# An antibody Fv against HPr, replacement by replacement

The starting design was an antibody Fv whose loops lay across a largely helical face of its target, an HPr family phosphocarrier protein from Bacillota.

Starting design: VH: QITLKESGPTLVKPTQTLTLTCTFSGFSLSTGPYGVSWIRQPPGKALEWLASILVEDVKFYNPSLKSRLTVTKDTSKNQVVLTMTNMDPVDTATYYCARLDEKGFDYWGQGTLVTVSS VL: DIQMTQSPSSLSTSVGDRVTITCRASQDIYTALAWYQQKPGKAPKLLIYDASTLQSGVASRFSGSGSGTDFTFTISSLQPEDVATYFCQQGFATVLTFGQGTKLEIK

Target: MIKQNIKFLTTGQFLTFSHTCKNLSSDVRIQDLENHNRVDINGKDLSELATIQLGLPFLLVIHGEDEKMARRMLKKYCA

Computed backbone of the complex, before any changes:
């Protein structure tokens, strides 16, 4: 299981992020940093991603067989 | 080759509803990381973003115009449709459709001038 | 809405000159800024995205810099074909907004 800080700056990044996640076998979640269960968004679902506020930091949670590859493919969003 | 083209009426009377169609090729709104947006430009003035429709039917609207706008897509025809109600002479503009991706609006149609007059 | 203010509104200069156009955002937009070129009667063309990244196929004389609220677009040596209006656009908010444009002419 991999946990890492993530931030989105544009709605176009949601497009590429969700598209990348759909090609992964891992479960990819975006959660609230302060309260791990108040925000829990499926990274493979663009309509859920579109509800998060741009510019704010969140927690990226990756769990699955390809989680190391997933982390590498999603690293550009984890500044 | 990626292309977009706007089609629809060039003259509309005040209070009428405008319907514009964007026909595109070279990309898909069913599976790719793309969207299509509508942007207008009154003669000699700044560009104004109207609406975007993304894959999975995710939509965004300019809140100052939201009550007047509807955007839909037909992915099997590679088309996006904008509907704008209650047209007024101040809505006279060139209307563009453009592809949205992670970079921004990377491909634009040629635009269509819509004149609203009585 | 995030307001984008460009300066100057128009500019007349000579072939070979360095051109600088600025864009100011009403709030922090990080690097979520693009620059477009629009020639008379034509659609805009994307030149620069992410504040400083040159779009594929765009001449190297075009460049962008800045982050936060203050951004700069530069043409290192003006060419005749660069006569156009230039726009910045913020991509940070879901409500996308453009600068009012800078009309560039050759004297």
């Amino acid at each position: 299981m991999i946990k890492q800080n993530i931030k989105f700056l544009t709605t176009g990044q949601f497009l590429t992020f969700s598209h990348t996640c759909k090609n992964l076998s891992s479960d990819v979640r975006i959660q609230d940093l302060e309260n791990h269960n108040r925000v829990d968004i499926n990274g493979k679902d663009l309509s859920e991603l579109a509800t998060i506020q741009l510019g704010l930091p969140f927690l990226l949670v990756i769990h699955g067989e390809d989680e190391k590859m997933a982390r590498r493919m999603l690293k550009k969003y984890c500044a | 080759q990626i292309t977009l083209k706007e089609s629809g009426p060039t003259l509309v009377k005040p209070t009428q509803t405008l319907t514009l169609t964007c026909t595109f090729s070279g990309f898909s709104l069913s599976t790719g990381p793309y969207g299509v947006s509508w942007i207008r430009q009154p003669p000699g003035k700044a560009l104004e973003w109207l609406a975007s429709i993304l894959v999975e039917d995710v939509k965004f609207y300019n809140p100052s115009l939201k009550s007047r706008l509807t955007v839909t897509k037909d992915t099997s025809k590679n088309q996006v449709v904008l509907t704008m109600t209650n047209m007024d002479p101040v809505d006279t503009a060139t209307y563009y459709c453009a592809r949205l991706d992670e970079k921004g609006f990377d491909y634009w149609g040629q635009g269509t001038l819509v004149t609203v007059s009585s | 809405d995030i307001q984008m203010t460009q300066s100057p509104s128009s500019l007349s200069t000579s072939v070979g000159d360095r051109v600088t156009i600025t864009c100011r955002a009403s709030q922090d937009i990080y690097t979520a800024l693009a620059w477009y070129q629009q020639k008379p009667g034509k659609a805009p063309k994307l030149l620069i995205y992410d504040a400083s990244t040159l779009q594929s196929g765009v001449a190297s004389r075009f460049s962008g810099s800045g982050s936060g609220t203050d951004f700069t677009f530069t043409i290192s040596s003006l060419q005749p074909e660069d006569v156009a209006t230039y726009f910045c656009q913020q991509g940070f908010a879901t409500v996308l907004t453009f600068g009012q444009g800078t009309k560039l002419e050759i004297k």

The heavy chain covered the target's helices from T11 to K22 and around L46, while the light chain reached the target's loops at L9 and L54. Numbering ran sequentially along each chain. Every structure and binding outcome here came from computation, and none was measured.

## Heavy-chain F60H, D101L and E102H

Heavy-chain F60 rested on target T11, and D101 grazed target G12 and L15. In CDR-H3, E102 lay against target G12, Q13 and T16, hydrogen-bonded to T16 and Y77, and formed a salt bridge with K76. With all three replaced, predicted affinity was far lower. No reliable pose emerged, and no single replacement could be blamed.

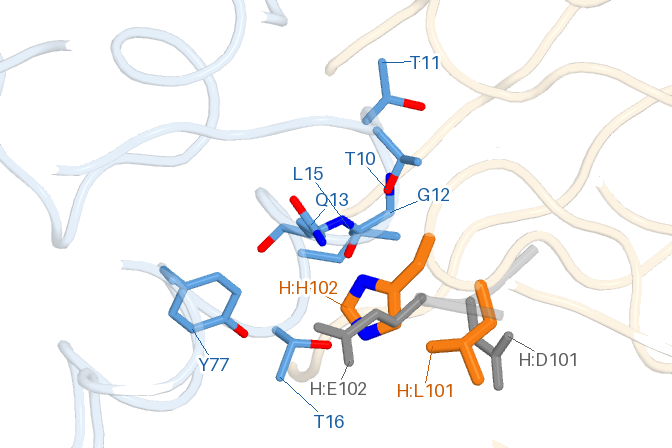
Heavy-chain E102H and D101L overlaid on the earlier pose, with old side chains gray, new ones orange, and target T10, T11, G12, Q13, L15, T16 and Y77 blue. Throughout, dashed lines are the polar contacts of just the one model drawn; the discussion ignores those that don't recur across predictions.

## Heavy-chain E102F

Here only the glutamate paired with target K76 changed, to an aromatic ring. Computed binding went down sharply. The complex could not be placed with confidence, plausibly because phenylalanine offered neither the charge nor the hydrogen bonds.

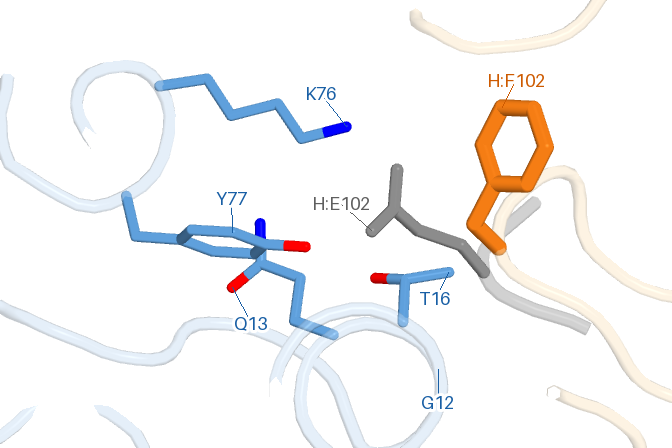
Heavy-chain E102F with target G12, Q13, T16, K76 and Y77.

## Light-chain Y30F

This replacement removed the hydroxyl from a CDR-L1 tyrosine that leaned on target L9. Predicted affinity was about the same, so tyrosine stayed. The new ring touched target L9 and G55, and the hydroxyl seemed dispensable.

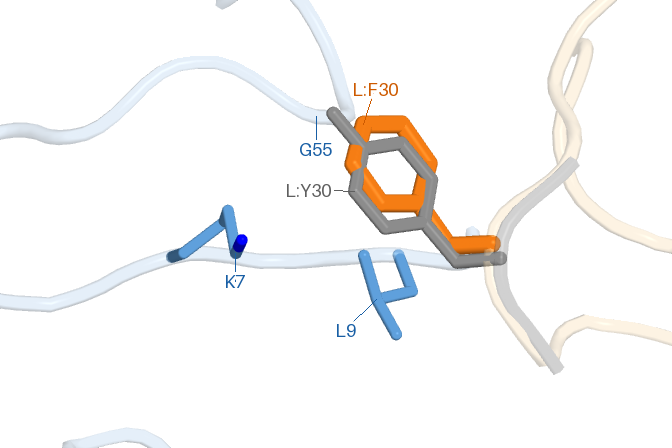
Light-chain Y30F with target K7, L9 and G55.

## Heavy-chain T31D

Aspartate replaced a CDR-H1 threonine whose backbone hydrogen-bonded to target H19. Computed binding hardly moved, and the mutant was set aside. Aspartate found no lasting partner, and light-chain T94 lost touch with target T11, suggesting that neither original contact mattered much.

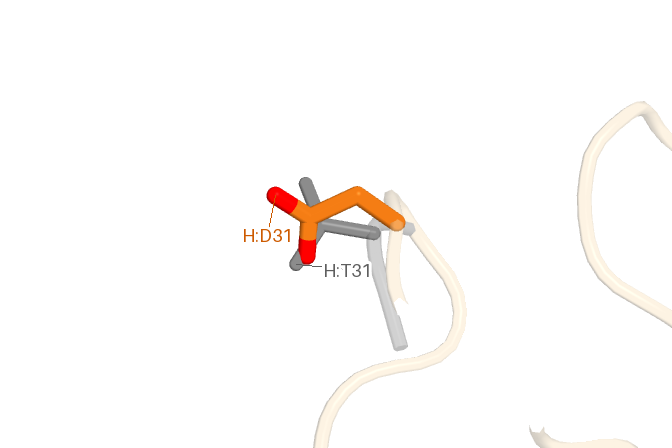
Heavy-chain T31D, with no target residue near enough to draw.

## Heavy-chain E56L

In CDR-H2, E56 formed a salt bridge with target K22 and both touched L46 and hydrogen-bonded to its backbone, though it sat near the target's acidic D45. The leucine mutant greatly underperformed in silico. It had no dependable pose, so losing the polar bonds probably outweighed any relief from charge repulsion.

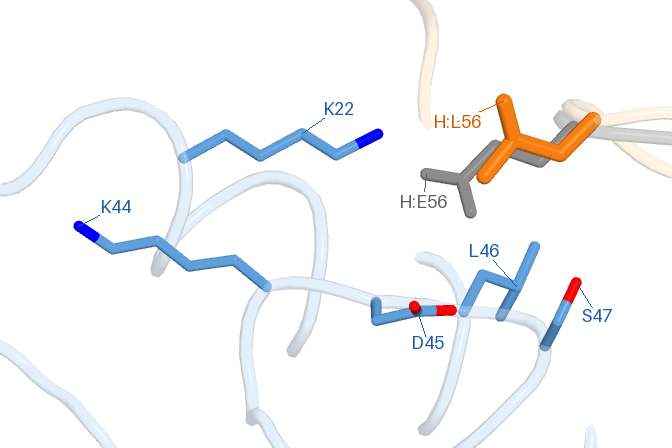
Heavy-chain E56L with target K22, K44, D45, L46 and S47.

## Light-chain G91L

Leucine took the place of a CDR-L3 glycine that only brushed target L9, T10 and T11. The replacement was predicted to boost binding, and this mutant became the working design. The added side chain settled against target T10, perhaps filling space that glycine had left empty.

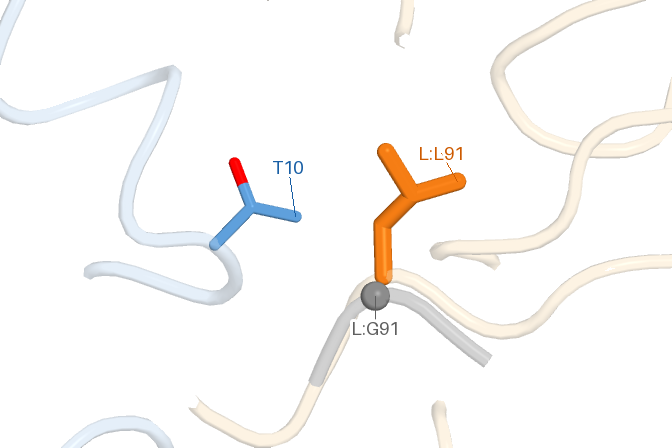
Light-chain G91L with target T10.

## Heavy-chain Y34F and L54V, light-chain F92L

Heavy-chain Y34 skimmed target L15, heavy-chain L54 lay against target L15 and L46, and light-chain F92 covered target L9, L54 and G55. After these replacements, computed binding went far below that of the working design. No convincing pose remained. Shrinking two hydrophobic side chains may have loosened the fit, although none of the changes was tested alone.

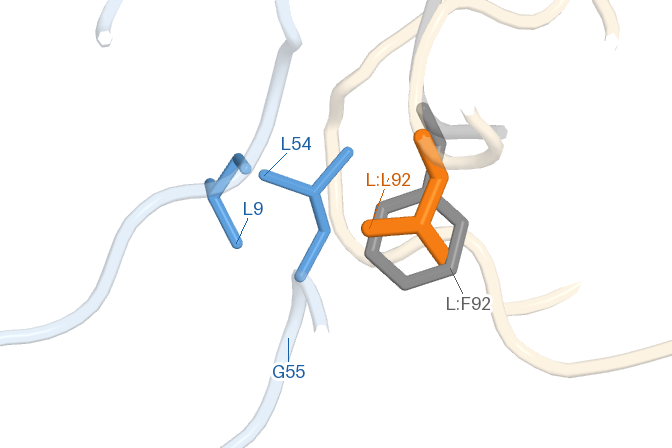
Light-chain F92L with target L9, L54 and G55.

## Heavy-chain P33R and Y34N, light-chain F92N

Heavy-chain P33 sat on target L15 and H19, with its neighbor Y34 just reaching L15, while light-chain F92 covered the patch around target L9. This more polar mutant underperformed in silico.

Arginine met target L15 and T16 but left H19, heavy-chain N34 still skimmed L15, and light-chain N92 hydrogen-bonded to the backbone of target L9. Elsewhere, heavy-chain F60 reached target A50 and light-chain Y30 engaged target G55, while heavy-chain E102 lost its packing against target T16 and its bond to Y77. The gains apparently did not make up for the losses.

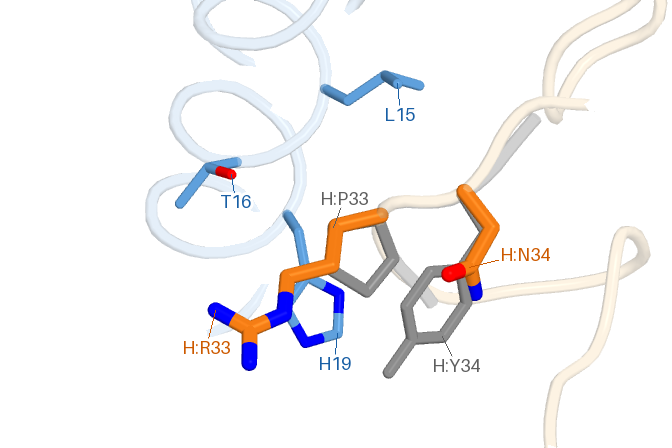
Heavy-chain P33R and Y34N with target L15, T16 and H19.

## Light-chain T53S

Serine replaced a CDR-L2 threonine that had no persistent contact with the target. Predicted affinity was essentially unchanged, and the working design kept threonine. Serine made no stable contact either, which likely explained the indifference.

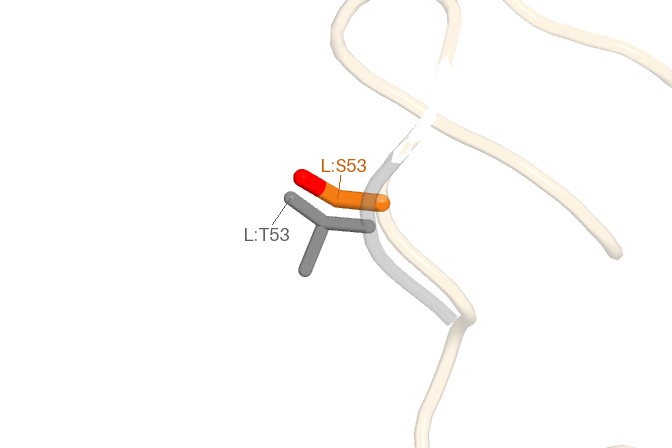
Light-chain T53S, with no target residue near enough to draw.

## Heavy-chain G32E and F60Y, light-chain A93L

Heavy-chain G32 grazed target H19, heavy-chain F60 rested on target T11, and light-chain A93 scarcely reached target L54. The triple mutant outperformed the working design in silico and took its place.

Light-chain L93 pressed against target L54 and made a backbone-to-backbone hydrogen bond with target L9. Heavy-chain Y60 stayed on target T11, and E32 had no regular partner. Heavy-chain V58 gained target A50, but heavy-chain E102 lost its packing on target T16 and its bond to Y77, and light-chain L91 eased away from target T10. The new leucine's contacts offered a plausible explanation, though credit belonged to the three replacements together.

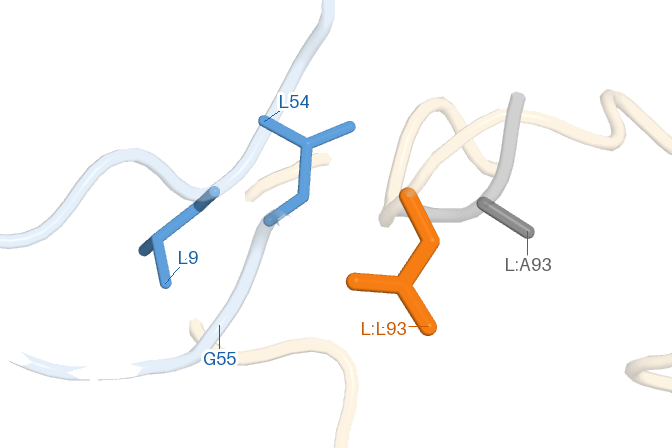
Light-chain A93L with target L9, L54 and G55.

## Heavy-chain P33H, light-chain Y30I and L93N

These replacements altered the proline on target L15 and H19, the tyrosine on target L9, and the leucine holding target L9 and L54. They were predicted to diminish binding severely. The pose was too uncertain to reveal contacts, though disturbed nonpolar packing in both chains was a possible cause.

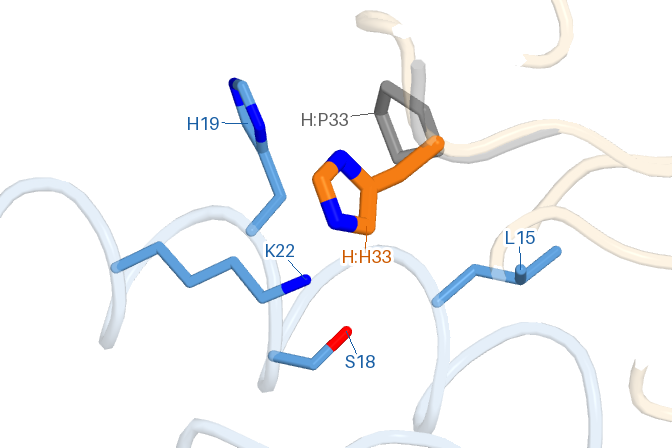
Heavy-chain P33H with target L15, S18, H19 and K22.

## Light-chain L91F

Light-chain L91, by now only lightly touching target L9 and T10, became phenylalanine. Predicted affinity was lower, so leucine stayed. The ring made the same faint contacts, which did not explain the drop.

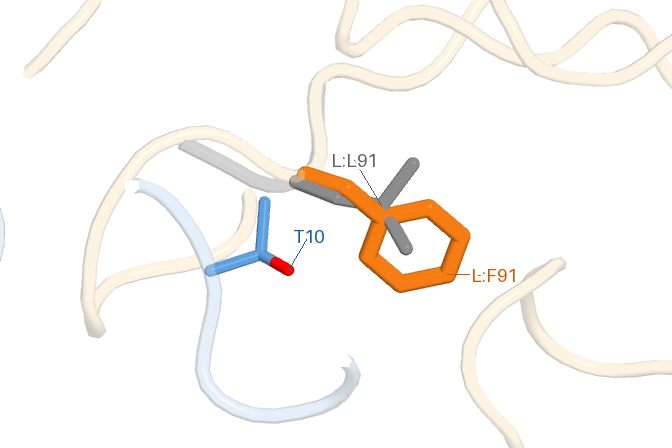
Light-chain L91F with target T10.

## Heavy-chain P33I

The CDR-H1 proline on target L15 and H19 was exchanged for isoleucine. Computed binding went down steeply. Isoleucine kept H19 but lost L15, perhaps because the loop sat differently without proline's ring.

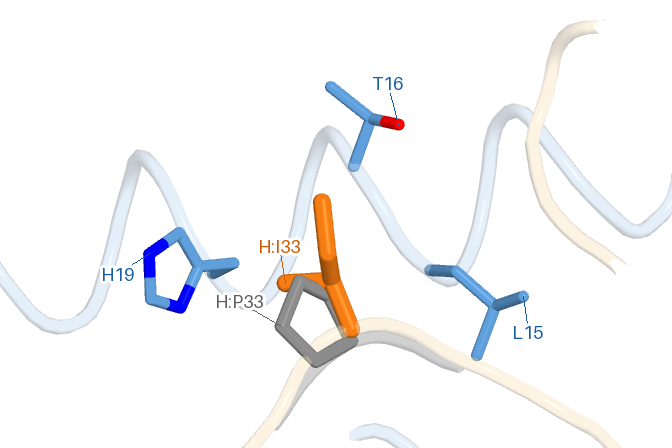
Heavy-chain P33I with target L15, T16 and H19.

## Heavy-chain P33A

The same proline, against target L15 and H19, next became the smaller alanine. This mutant underperformed in silico by a wide margin. Alanine kept both partners, so contacts did not account for the loss. Taken with the isoleucine result, it suggested that proline mattered for constraining the backbone.

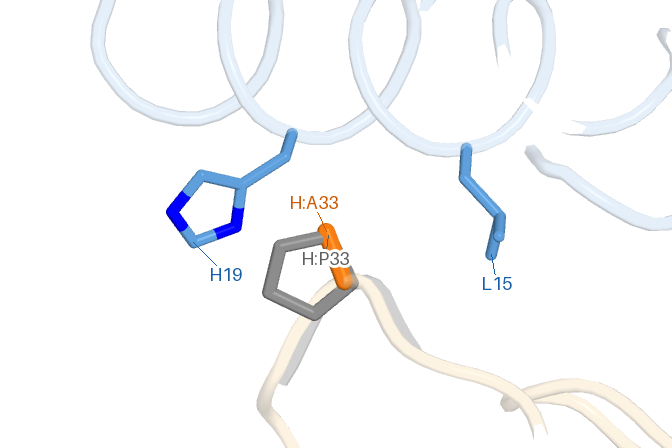
Heavy-chain P33A with target L15 and H19.

## Heavy-chain D101N

A CDR-H3 aspartate that brushed target G12 and L15 became its neutral amide. Predicted affinity was higher, and the replacement was kept. Contacts stayed just as slight and gave no explanation, but a neutral group may have been easier to hold beside the hydrophobic target L15.

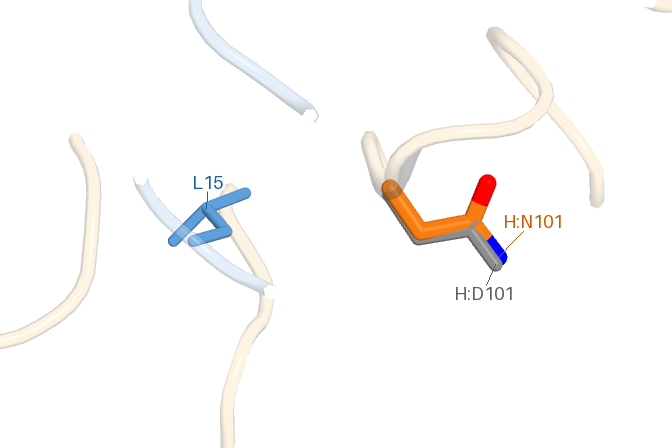
Heavy-chain D101N with target L15.

## The final design and what the target favored

The best design carried heavy-chain G32E, F60Y and D101N with light-chain G91L and A93L. Its predicted affinity was far higher than the starting design's, and its interface was modelled with confidence.

Final design: VH: QITLKESGPTLVKPTQTLTLTCTFSGFSLSTEPYGVSWIRQPPGKALEWLASILVEDVKYYNPSLKSRLTVTKDTSKNQVVLTMTNMDPVDTATYYCARLNEKGFDYWGQGTLVTVSS VL: DIQMTQSPSSLSTSVGDRVTITCRASQDIYTALAWYQQKPGKAPKLLIYDASTLQSGVASRFSGSGSGTDFTFTISSLQPEDVATYFCQQLFLTVLTFGQGTKLEIK

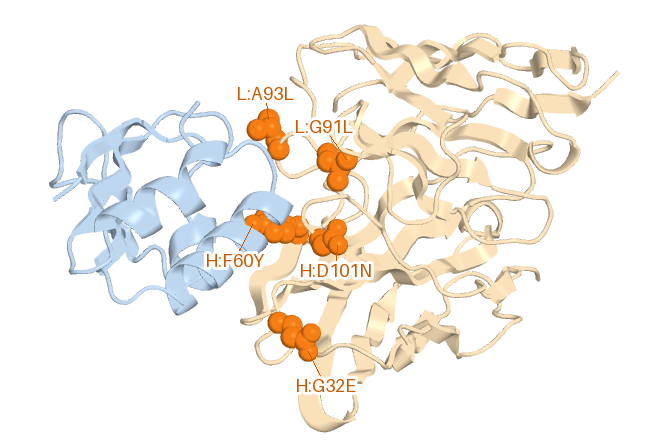
The final complex, with the target pale blue, the binder pale orange, and side chains that differ from the start as orange spheres.

The predictions favored two acidic anchors, heavy-chain E56 facing target K22 and heavy-chain E102 facing target K76. Alongside them came nonpolar packing: heavy-chain P33 on target L15 and H19, heavy-chain L54 and V58 around target L46, and an aromatic ring at heavy-chain 60 on target T11. At heavy-chain 101, neutral asparagine was preferred to aspartate.

Around target L9 and L54, the favored design placed aromatic rings at light-chain 30 and 92 and leucine at 93, although 92 and 93 were never varied alone. At light-chain 91, leucine did better than either glycine or phenylalanine.

The predictions argued against making either acidic anchor hydrophobic, replacing the proline, or shrinking or adding polarity to several hydrophobic contacts at once.